Student: The target is a chitin-binding type-3 domain-containing protein from Brevibacterium. Its sequence is: MDLTGVPREEIDDMIEAAQRELALRQTVDAYREQLAQFQANYRDAIGLVELPEYTTWEKPEYALDAYALGDVVTHSGGFYRSLMPCNLLDPKEAGWRQVNKNGSPRGWVEPVREHDAYRKGEIVVYGGKTYECVGSCVMAPPHPDSEFWKIVDMSDE

The starting design is a 64-residue minibinder: FFQINFFYAFYPYMTEEDRELLKEVLEAYQDYKEDPGSEENREKLLKLFQELLYQILEWIQSEF

This is the structural model for those sequences.
């Protein structure tokens, strides 16, 4: 990012905007688990026994009836796992991870939005190697020297 | 059953309409606390809670 020649007032505006965005993200992170637990309690309270596996995605009408963290749906011939509680997003947009029906790892996909960032424990294939995410919100690709990814030895599998 | 503290964390980001709806949620929550056995109070609180939650989540999820 080259800021040479940018007026000081514009730089101050950029800093203020970045700080506001970071505060929002931290607030969302802080309440993510709480919201997931609240949605689980709601489902239990209404007597939801079990969602059918691999139901076709449909746009949710109500927040608590939306997809829960970890729910898997079918969409456009693929299987997608929800990356957030009360997920209102279309799998084509963000907030979902494409998965294989058999559970095998898929290739790393560059996240476009923070909703698509990789989280601790996710497994991907990249450059002929298998990696496990050890970071909490990782946008960067795997490589052997990354502090956010570790190589997984599949021979022990 | 109902966790309304979530909304206070997002108060700075709420529109005026969201804040008006929050007032209704808080009133319904107080009614629910005073008579938790009332189905009418529970249903009113749930409806208002879900309406406000949808608005906030739609904004959050579109922002990121």
């Amino acid at each position: 990012m080259d800021l040479t020649g940018v007026p000081r007032e514009e730089i101050d505006d950029m800093i203020e905007a970045a700080q506001r965005e970071l505060a929002l993200r931290q607030t969302v992170d802080a309440y993510r688990e709480q919201l997931a637990q609240f949605q689980a309690n709601y489902r239990d309270a209404i007597g939801l026994v079990e969602l059918p596996e691999y139901t076709t995605w449909e746009k949710p009408e109500y927040a608590l009836d939306a997809y829960a963290l970890g729910d898997v749906v079918t969409h456009s011939g693929g299987f997608y796992r929800s990356l957030m509680p009360c997920n209102l997003l279309d799998p084509k947009e963000a907030g979902w991870r494409q998965v294989n029906k058999n559970g095998s790892p898929r290739g790393w996909v560059e996240p476009v939005r923070e909703h698509d960032a990789y989280r601790k424990g996710e497994i991907v294939v990249y450059g002929g190697k298998t990696y496990e995410c050890v970071g909490s919100c990782v946008m960067a690709p795997p490589h052997p020297d990354s502090e956010f990814w570790k190589i997984v030895d599949m021979s022990d599998e | 059953f109902f966790q309304i503290n979530f909304f206070y964390a997002f108060y700075p980001y709420m529109t005026e309409e969201d804040r008006e709806l929050l007032k209704e949620v808080l009133e319904a929550y107080q009614d629910y606390k005073e008579d938790p056995g009332s189905e009418e109070n529970r249903e009113k609180l749930l409806k208002l809670f879900q309406e406000l939650l949808y608005q906030i989540l739609e904004w959050i999820q579109s922002e990121f």

What is the site like?

Tutor: One target helix presents a largely nonpolar stripe of Leu24, Val28, Tyr31, Leu35, Phe38 and Tyr42. Beside it lie the target's segments Pro60 to Leu64 and Met84 to Leu89, along with Arg113 and His115. All structures and effects here come from comparing predicted complexes, not from measurement.

Student: Take the binder substitutions phenylalanine 6 to methionine, glutamine 61 to leucine and glutamate 63 to leucine. Do they favour binding or disfavour it?

Tutor: Neither, the predictions suggest, so the starting design remains the running best. Met6 still lies against the target's Tyr31. Leu63 removes a negative charge near target Glu21 and meets target Leu24, but Leu61 cannot make glutamine's hydrogen bonds to the target backbone at Cys86 and Leu88. Gains and losses may cancel.

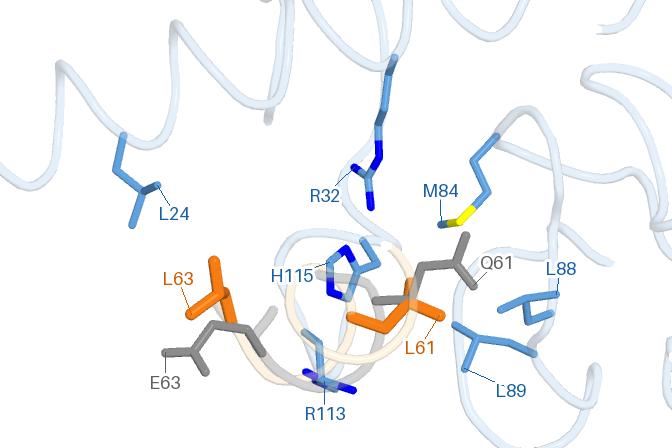
Glutamine 61 and glutamate 63 to leucine, with old side chains gray, new ones orange, and target residues including Leu24, Met84 and Leu89 blue. Here and below, any dashes link polar atoms that lie close in one sampled model; the discussion ignores those that don't recur across predictions.

Student: Is the variant with glutamine 3 to asparagine and phenylalanine 64 to glutamine a tighter or a looser binder?

Tutor: Tighter, as predicted, and it becomes the running best. Position 3 trades contact with the target's Phe38 for a hydrogen bond to its Gln34. Gln64 keeps target His115 but gives up phenylalanine's other contacts, and the binder's Glu63 no longer sits near target Glu21. The new bond or the eased repulsion could be responsible.

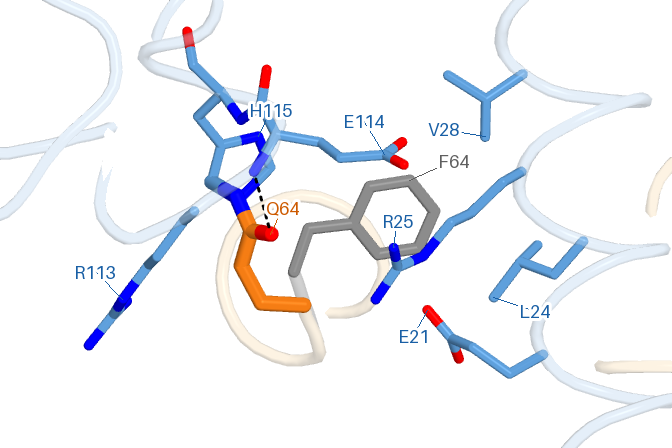
Phenylalanine 64 to glutamine, near target Leu24, Arg25, Val28 and His115.

Student: What's the binding verdict on tryptophan 59 to leucine with glutamate 63 to isoleucine?

Tutor: Favourable: stronger predicted binding, and both carry forward. Leu59 loses tryptophan's contact with target Leu24. Glu63 has no stable partner, whereas Ile63 settles against the target's Leu89, Glu93, Ala94 and Arg113, plausibly anchoring the binder's tail by burying nonpolar surface.

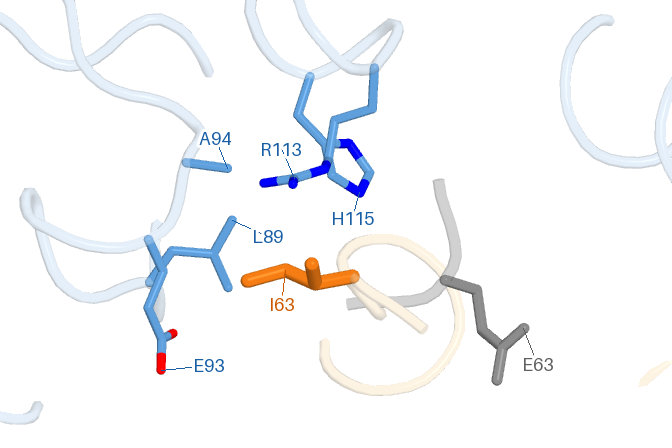
Glutamate 63 to isoleucine beside target Leu89, Glu93, Ala94 and Arg113, with the old binder overlaid on the new pose.

Student: Do proline 12 to threonine, leucine 57 to isoleucine and isoleucine 63 to valine favour binding?

Tutor: They strongly disfavour it in the prediction. Thr12 keeps the backbone hydrogen bond to target Arg20, but Ile57 swaps the target's Ala63 for its Leu35, and Val63 leaves isoleucine's patch for target Leu24. The binder's Asn3 and Tyr54 also lose hydrogen bonds. Shape seems to matter even among similar side chains.

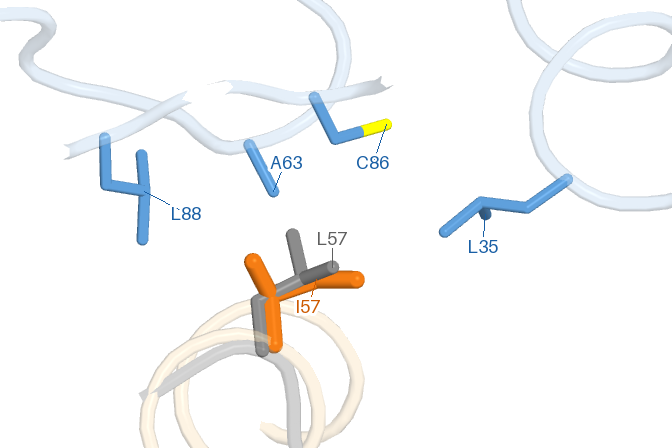
Leucine 57 to isoleucine, among target Leu35, Ala63, Cys86 and Leu88.

Student: Relative to the running best, is glutamine 30 to glutamate with leucine 59 to tryptophan tighter or looser?

Tutor: Looser, as modelled. Position 30, on the binder's second helix, has no lasting target contact either way. Trp59 regains target Leu24, but the binder's Leu57 shifts from the target's Ala63 and Leu88 to its Leu35. The bulky ring may change how the third helix sits.

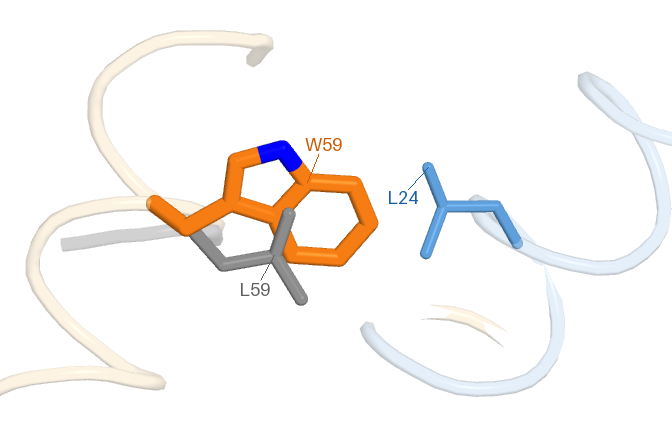
Leucine 59 to tryptophan, beside target Leu24.

Student: What's the verdict on phenylalanine 1 to leucine with phenylalanine 2 to glycine?

Tutor: Unfavourable: weaker computed binding. Position 1 only grazes target Phe38 in either form. Phe2 rests against that ring, and glycine has no side chain to replace it, which may explain the loss. The binder's Asn3 also loses its bond to target Gln34.

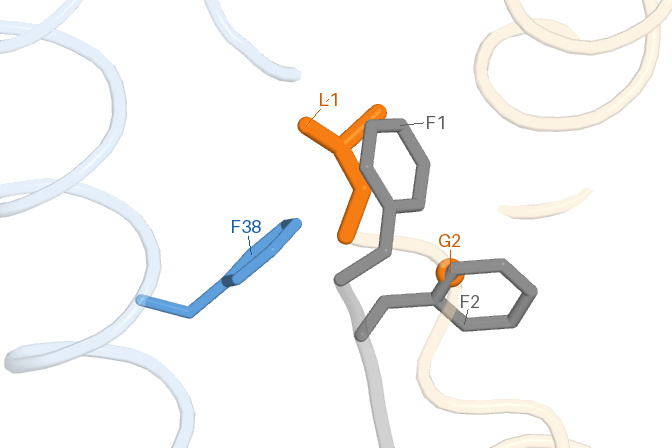
Phenylalanine 1 to leucine and phenylalanine 2 to glycine, near target Phe38.

Student: Do phenylalanine 2 to tyrosine, phenylalanine 10 to tyrosine and leucine 22 to phenylalanine favour binding or disfavour it?

Tutor: They are predicted to favour it, and this variant becomes the running best. Tyr2 keeps target Phe38, Tyr10 keeps target Leu24, Thr27 and Val28, and position 22 has no regular target partner before or after. Tyrosine preserves the ring while adding a hydroxyl, but these contacts don't explain the gain.

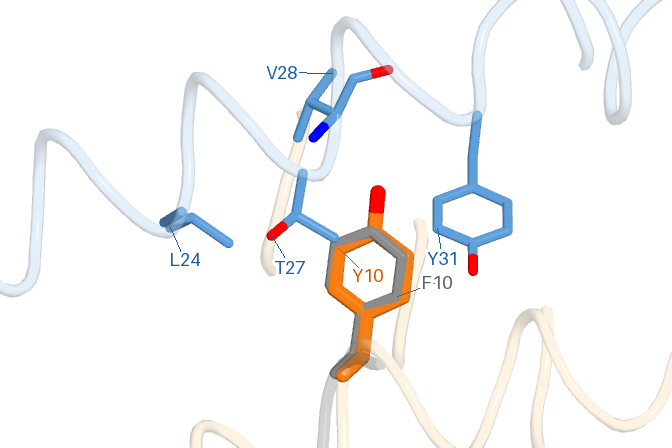
Phenylalanine 10 to tyrosine, beside target Leu24, Thr27, Val28 and Tyr31.

Student: Is the variant with phenylalanine 1 to leucine and phenylalanine 49 to tryptophan tighter or looser?

Tutor: Looser, by prediction. In the running best, Phe1 lies against the target's Asn41 and Tyr42, whereas Leu1 merely brushes its Phe38. Trp49 contacts target Phe38 just as phenylalanine does, so the larger ring finds no new partner.

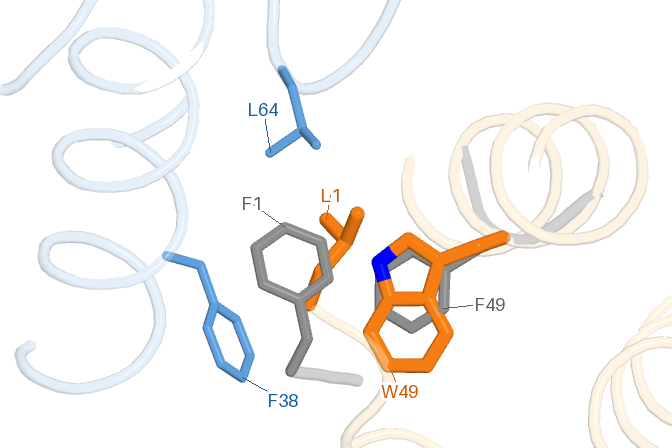
Phenylalanine 1 to leucine and phenylalanine 49 to tryptophan near target Phe38 and Leu64, with the old binder overlaid on the new pose.

Student: What's the verdict on phenylalanine 1 to lysine, tyrosine 54 to glutamate and isoleucine 63 to tryptophan?

Tutor: Very unfavourable: much weaker predicted binding, with no reliable placement of the binder. Tyr54 normally hydrogen-bonds to the target's Pro60 backbone and touches its Glu61, Tyr62, Ala63 and Leu88. Glutamate would remove the ring and bring like charges together, though the other substitutions also replace interface residues.

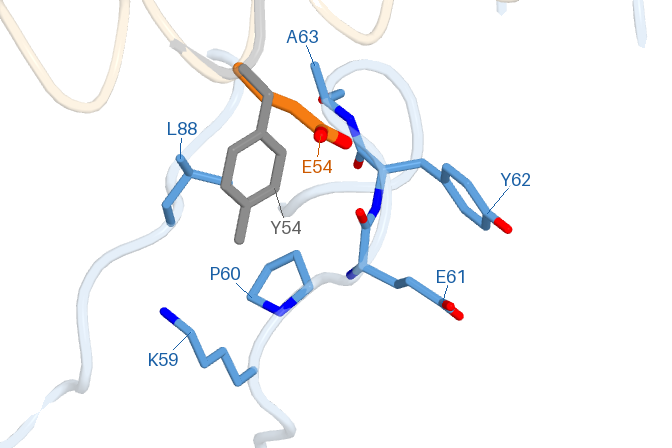
Tyrosine 54 to glutamate, overlaid on the earlier pose near target Pro60, Glu61, Tyr62 and Leu88.

Student: Do phenylalanine 1 to glutamine, tyrosine 2 to glutamine and tyrosine 13 to arginine favour binding?

Tutor: They heavily disfavour it in the modelling, and the new contacts are uncertain. Rings disappear from both ends of the target's stripe. Tyr13 lies against target Arg20 and Leu24 and bonds to their backbones, so an arginine there might also meet charge repulsion.

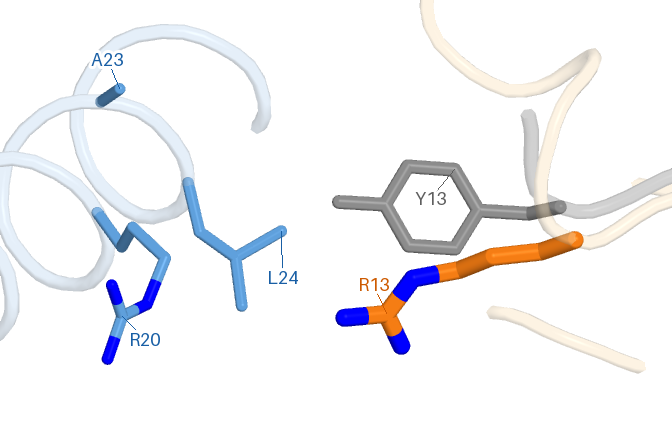
Tyrosine 13 to arginine, near target Arg20, Ala23 and Leu24.

Student: Is binding tighter or looser with phenylalanine 1 to leucine and glutamine 61 to valine?

Tutor: Far looser, as computed. Leu1 again loses target Asn41 and Tyr42. Val61 still touches the target's Leu89 and gains a backbone bond to its Arg113, but gives up target Met84 and the bonds to the Cys86 and Leu88 backbone. That loop probably suits a long side chain with an amide tip.

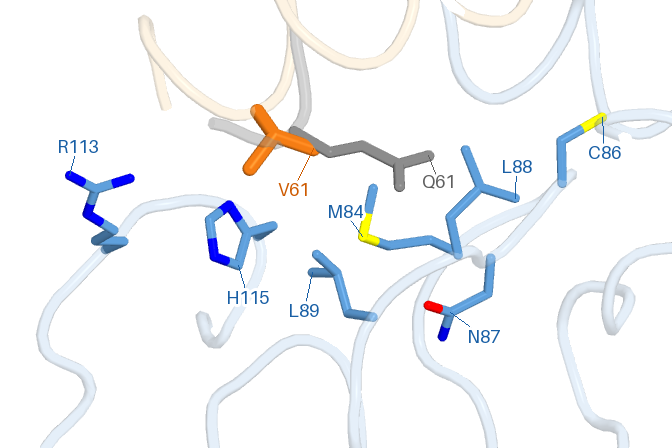
Glutamine 61 to valine, beside target Met84, Cys86, Leu88 and Leu89.

Student: What's the verdict on phenylalanine 6 to histidine with glutamine 50 to asparagine?

Tutor: Unfavourable: far weaker expected binding. His6 keeps the target's Tyr31 but loses its Leu35. Asn50 retains glutamine's contacts with target Leu64 and even adds a bond to the target's Ala63 backbone. A polar ring on the nonpolar stripe may be the cost, although the shorter amide could contribute.

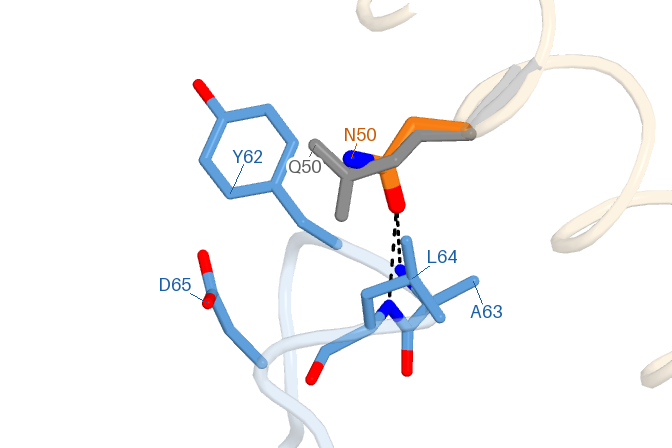
Glutamine 50 to asparagine, beside target Ala63 and Leu64.

Student: Do phenylalanine 49 to glutamine, glutamine 50 to glutamate and isoleucine 63 to leucine favour binding or disfavour it?

Tutor: They disfavour it, the prediction says. Gln49 lets go of target Phe38, Glu50 moves from the target's Leu64 to its Tyr62 and Ala63, and Leu63 keeps the target's Arg113 but not its Glu93. The binder's Leu53 also loses target Leu35, so reduced nonpolar packing is a likely cause.

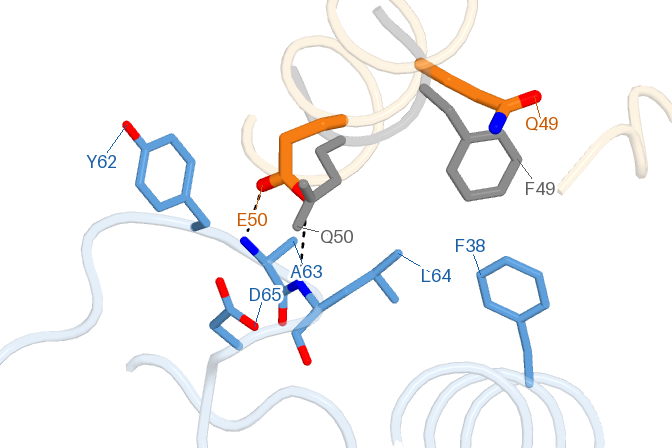
Phenylalanine 49 to glutamine and glutamine 50 to glutamate, near target Phe38, Tyr62, Ala63 and Leu64.

Student: Is the variant with phenylalanine 6 to tryptophan, tyrosine 54 to isoleucine and glutamine 61 to lysine tighter or looser?

Tutor: Much looser in prediction, with no trustworthy bound arrangement. Tryptophan may crowd target Tyr31 and Leu35, isoleucine lacks tyrosine's ring and hydroxyl, and lysine cannot both donate and accept hydrogen bonds as glutamine does. Their effects can't be separated.

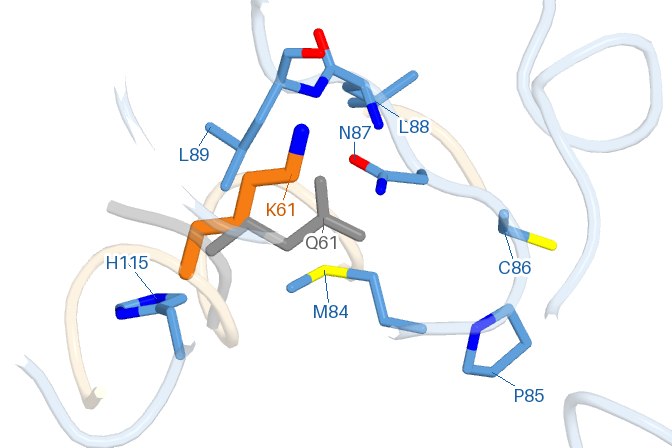
Glutamine 61 to lysine, overlaid on the earlier pose near target Met84, Cys86, Leu88 and Leu89.

Student: What's the verdict on phenylalanine 6 to tyrosine with proline 12 to lysine?

Tutor: Unfavourable: much weaker modelled binding, and the binder's position is unclear. Tyr6 might bury a hydroxyl against target Tyr31 and Leu35. Lys12 would put a flexible, positive side chain where proline's backbone bonds to the target's positive Arg20.

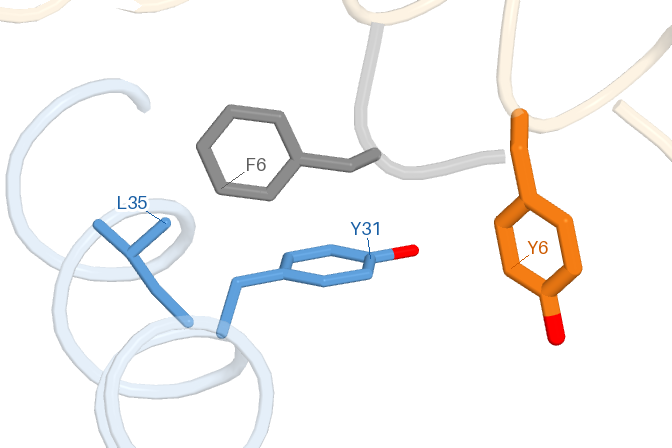
Phenylalanine 6 to tyrosine, overlaid on the earlier pose beside target Tyr31 and Leu35.

Student: Do asparagine 3 to aspartate, leucine 46 to glycine and phenylalanine 49 to leucine favour binding?

Tutor: They sharply disfavour predicted binding, and no dependable complex emerges. The original residues meet the target's Gln34, Tyr42 and Phe38, respectively. Aspartate adds a charge, leucine offers less surface than phenylalanine, and glycine removes a side chain and may destabilise the third helix.

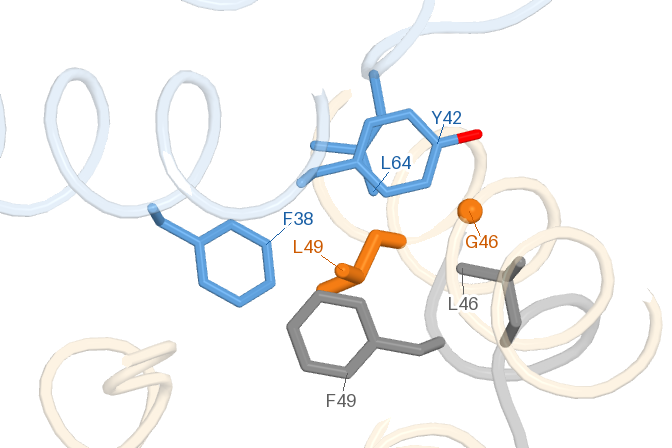
Leucine 46 to glycine and phenylalanine 49 to leucine, near target Phe38, Tyr42 and Leu64.

Student: Is binding tighter or looser with asparagine 5 to phenylalanine and tyrosine 10 to asparagine?

Tutor: It is expected to be far looser, with the pose in doubt. Asn5 only skims target Tyr31, while Tyr10 covers target Leu24, Thr27 and Val28. A small polar residue probably cannot replace that cover, though Phe5 may do harm too.

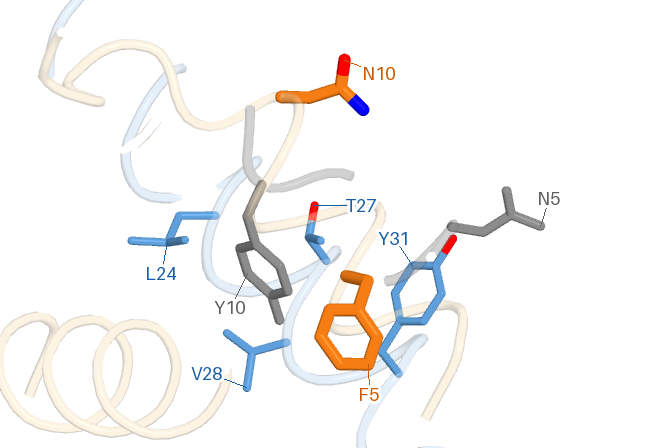
Asparagine 5 to phenylalanine and tyrosine 10 to asparagine, overlaid on the earlier pose near target Leu24, Thr27, Val28 and Tyr31.

Student: What's the verdict on proline 12 to isoleucine with isoleucine 60 to lysine?

Tutor: Unfavourable: far weaker computed binding, without a convincing pose. Ile60 sits against target Val28, where lysine would bring a charge onto nonpolar surface. Losing proline might also reshape the binder's backbone near target Arg20.

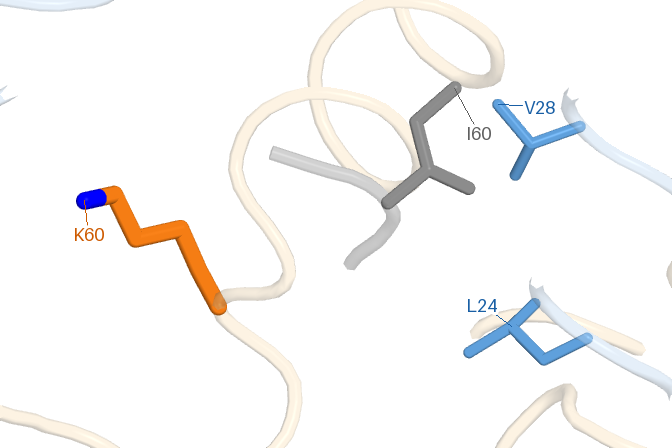
Isoleucine 60 to lysine, overlaid on the earlier pose beside target Leu24 and Val28.

Student: Which design is best overall?

Tutor: The one carrying Tyr2, Asn3, Tyr10, Phe22, Leu59, Ile63 and Gln64. It is predicted to bind far better than the starting design, with a confidently modelled interface. Its sequence is: FYNINFFYAYYPYMTEEDRELFKEVLEAYQDYKEDPGSEENREKLLKLFQELLYQILELIQSIQ

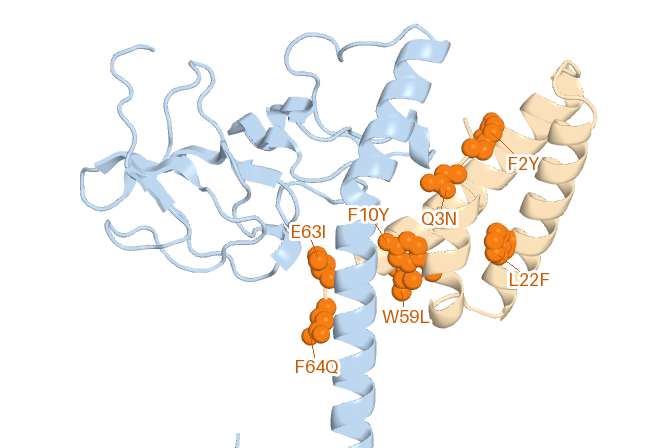
The whole final complex, with the target pale blue, the binder pale orange and side chains that differ from the start as orange spheres.

Student: So what does this target want from a binder?

Tutor: The predictions favour aromatic and nonpolar cover along the target's helical stripe, supplied by the binder's Phe1, Tyr2, Phe6, Tyr10, Tyr13, Leu46, Phe49, Leu53 and Ile60, with Asn3 and Pro12 adding hydrogen bonds. On the neighbouring segments, they favour side chains that both pack and bond to the target's backbone, as the binder's Gln50, Tyr54 and Gln61 do, alongside the aliphatic Leu57 and Ile63.

Because the substitutions come in groups, rules for single positions remain inferences. Still, the predictions favour keeping Phe6 and Pro12, and avoiding a bulky ring at position 59, small or polar replacements for interface rings, and charges that face nonpolar surface or a like charge.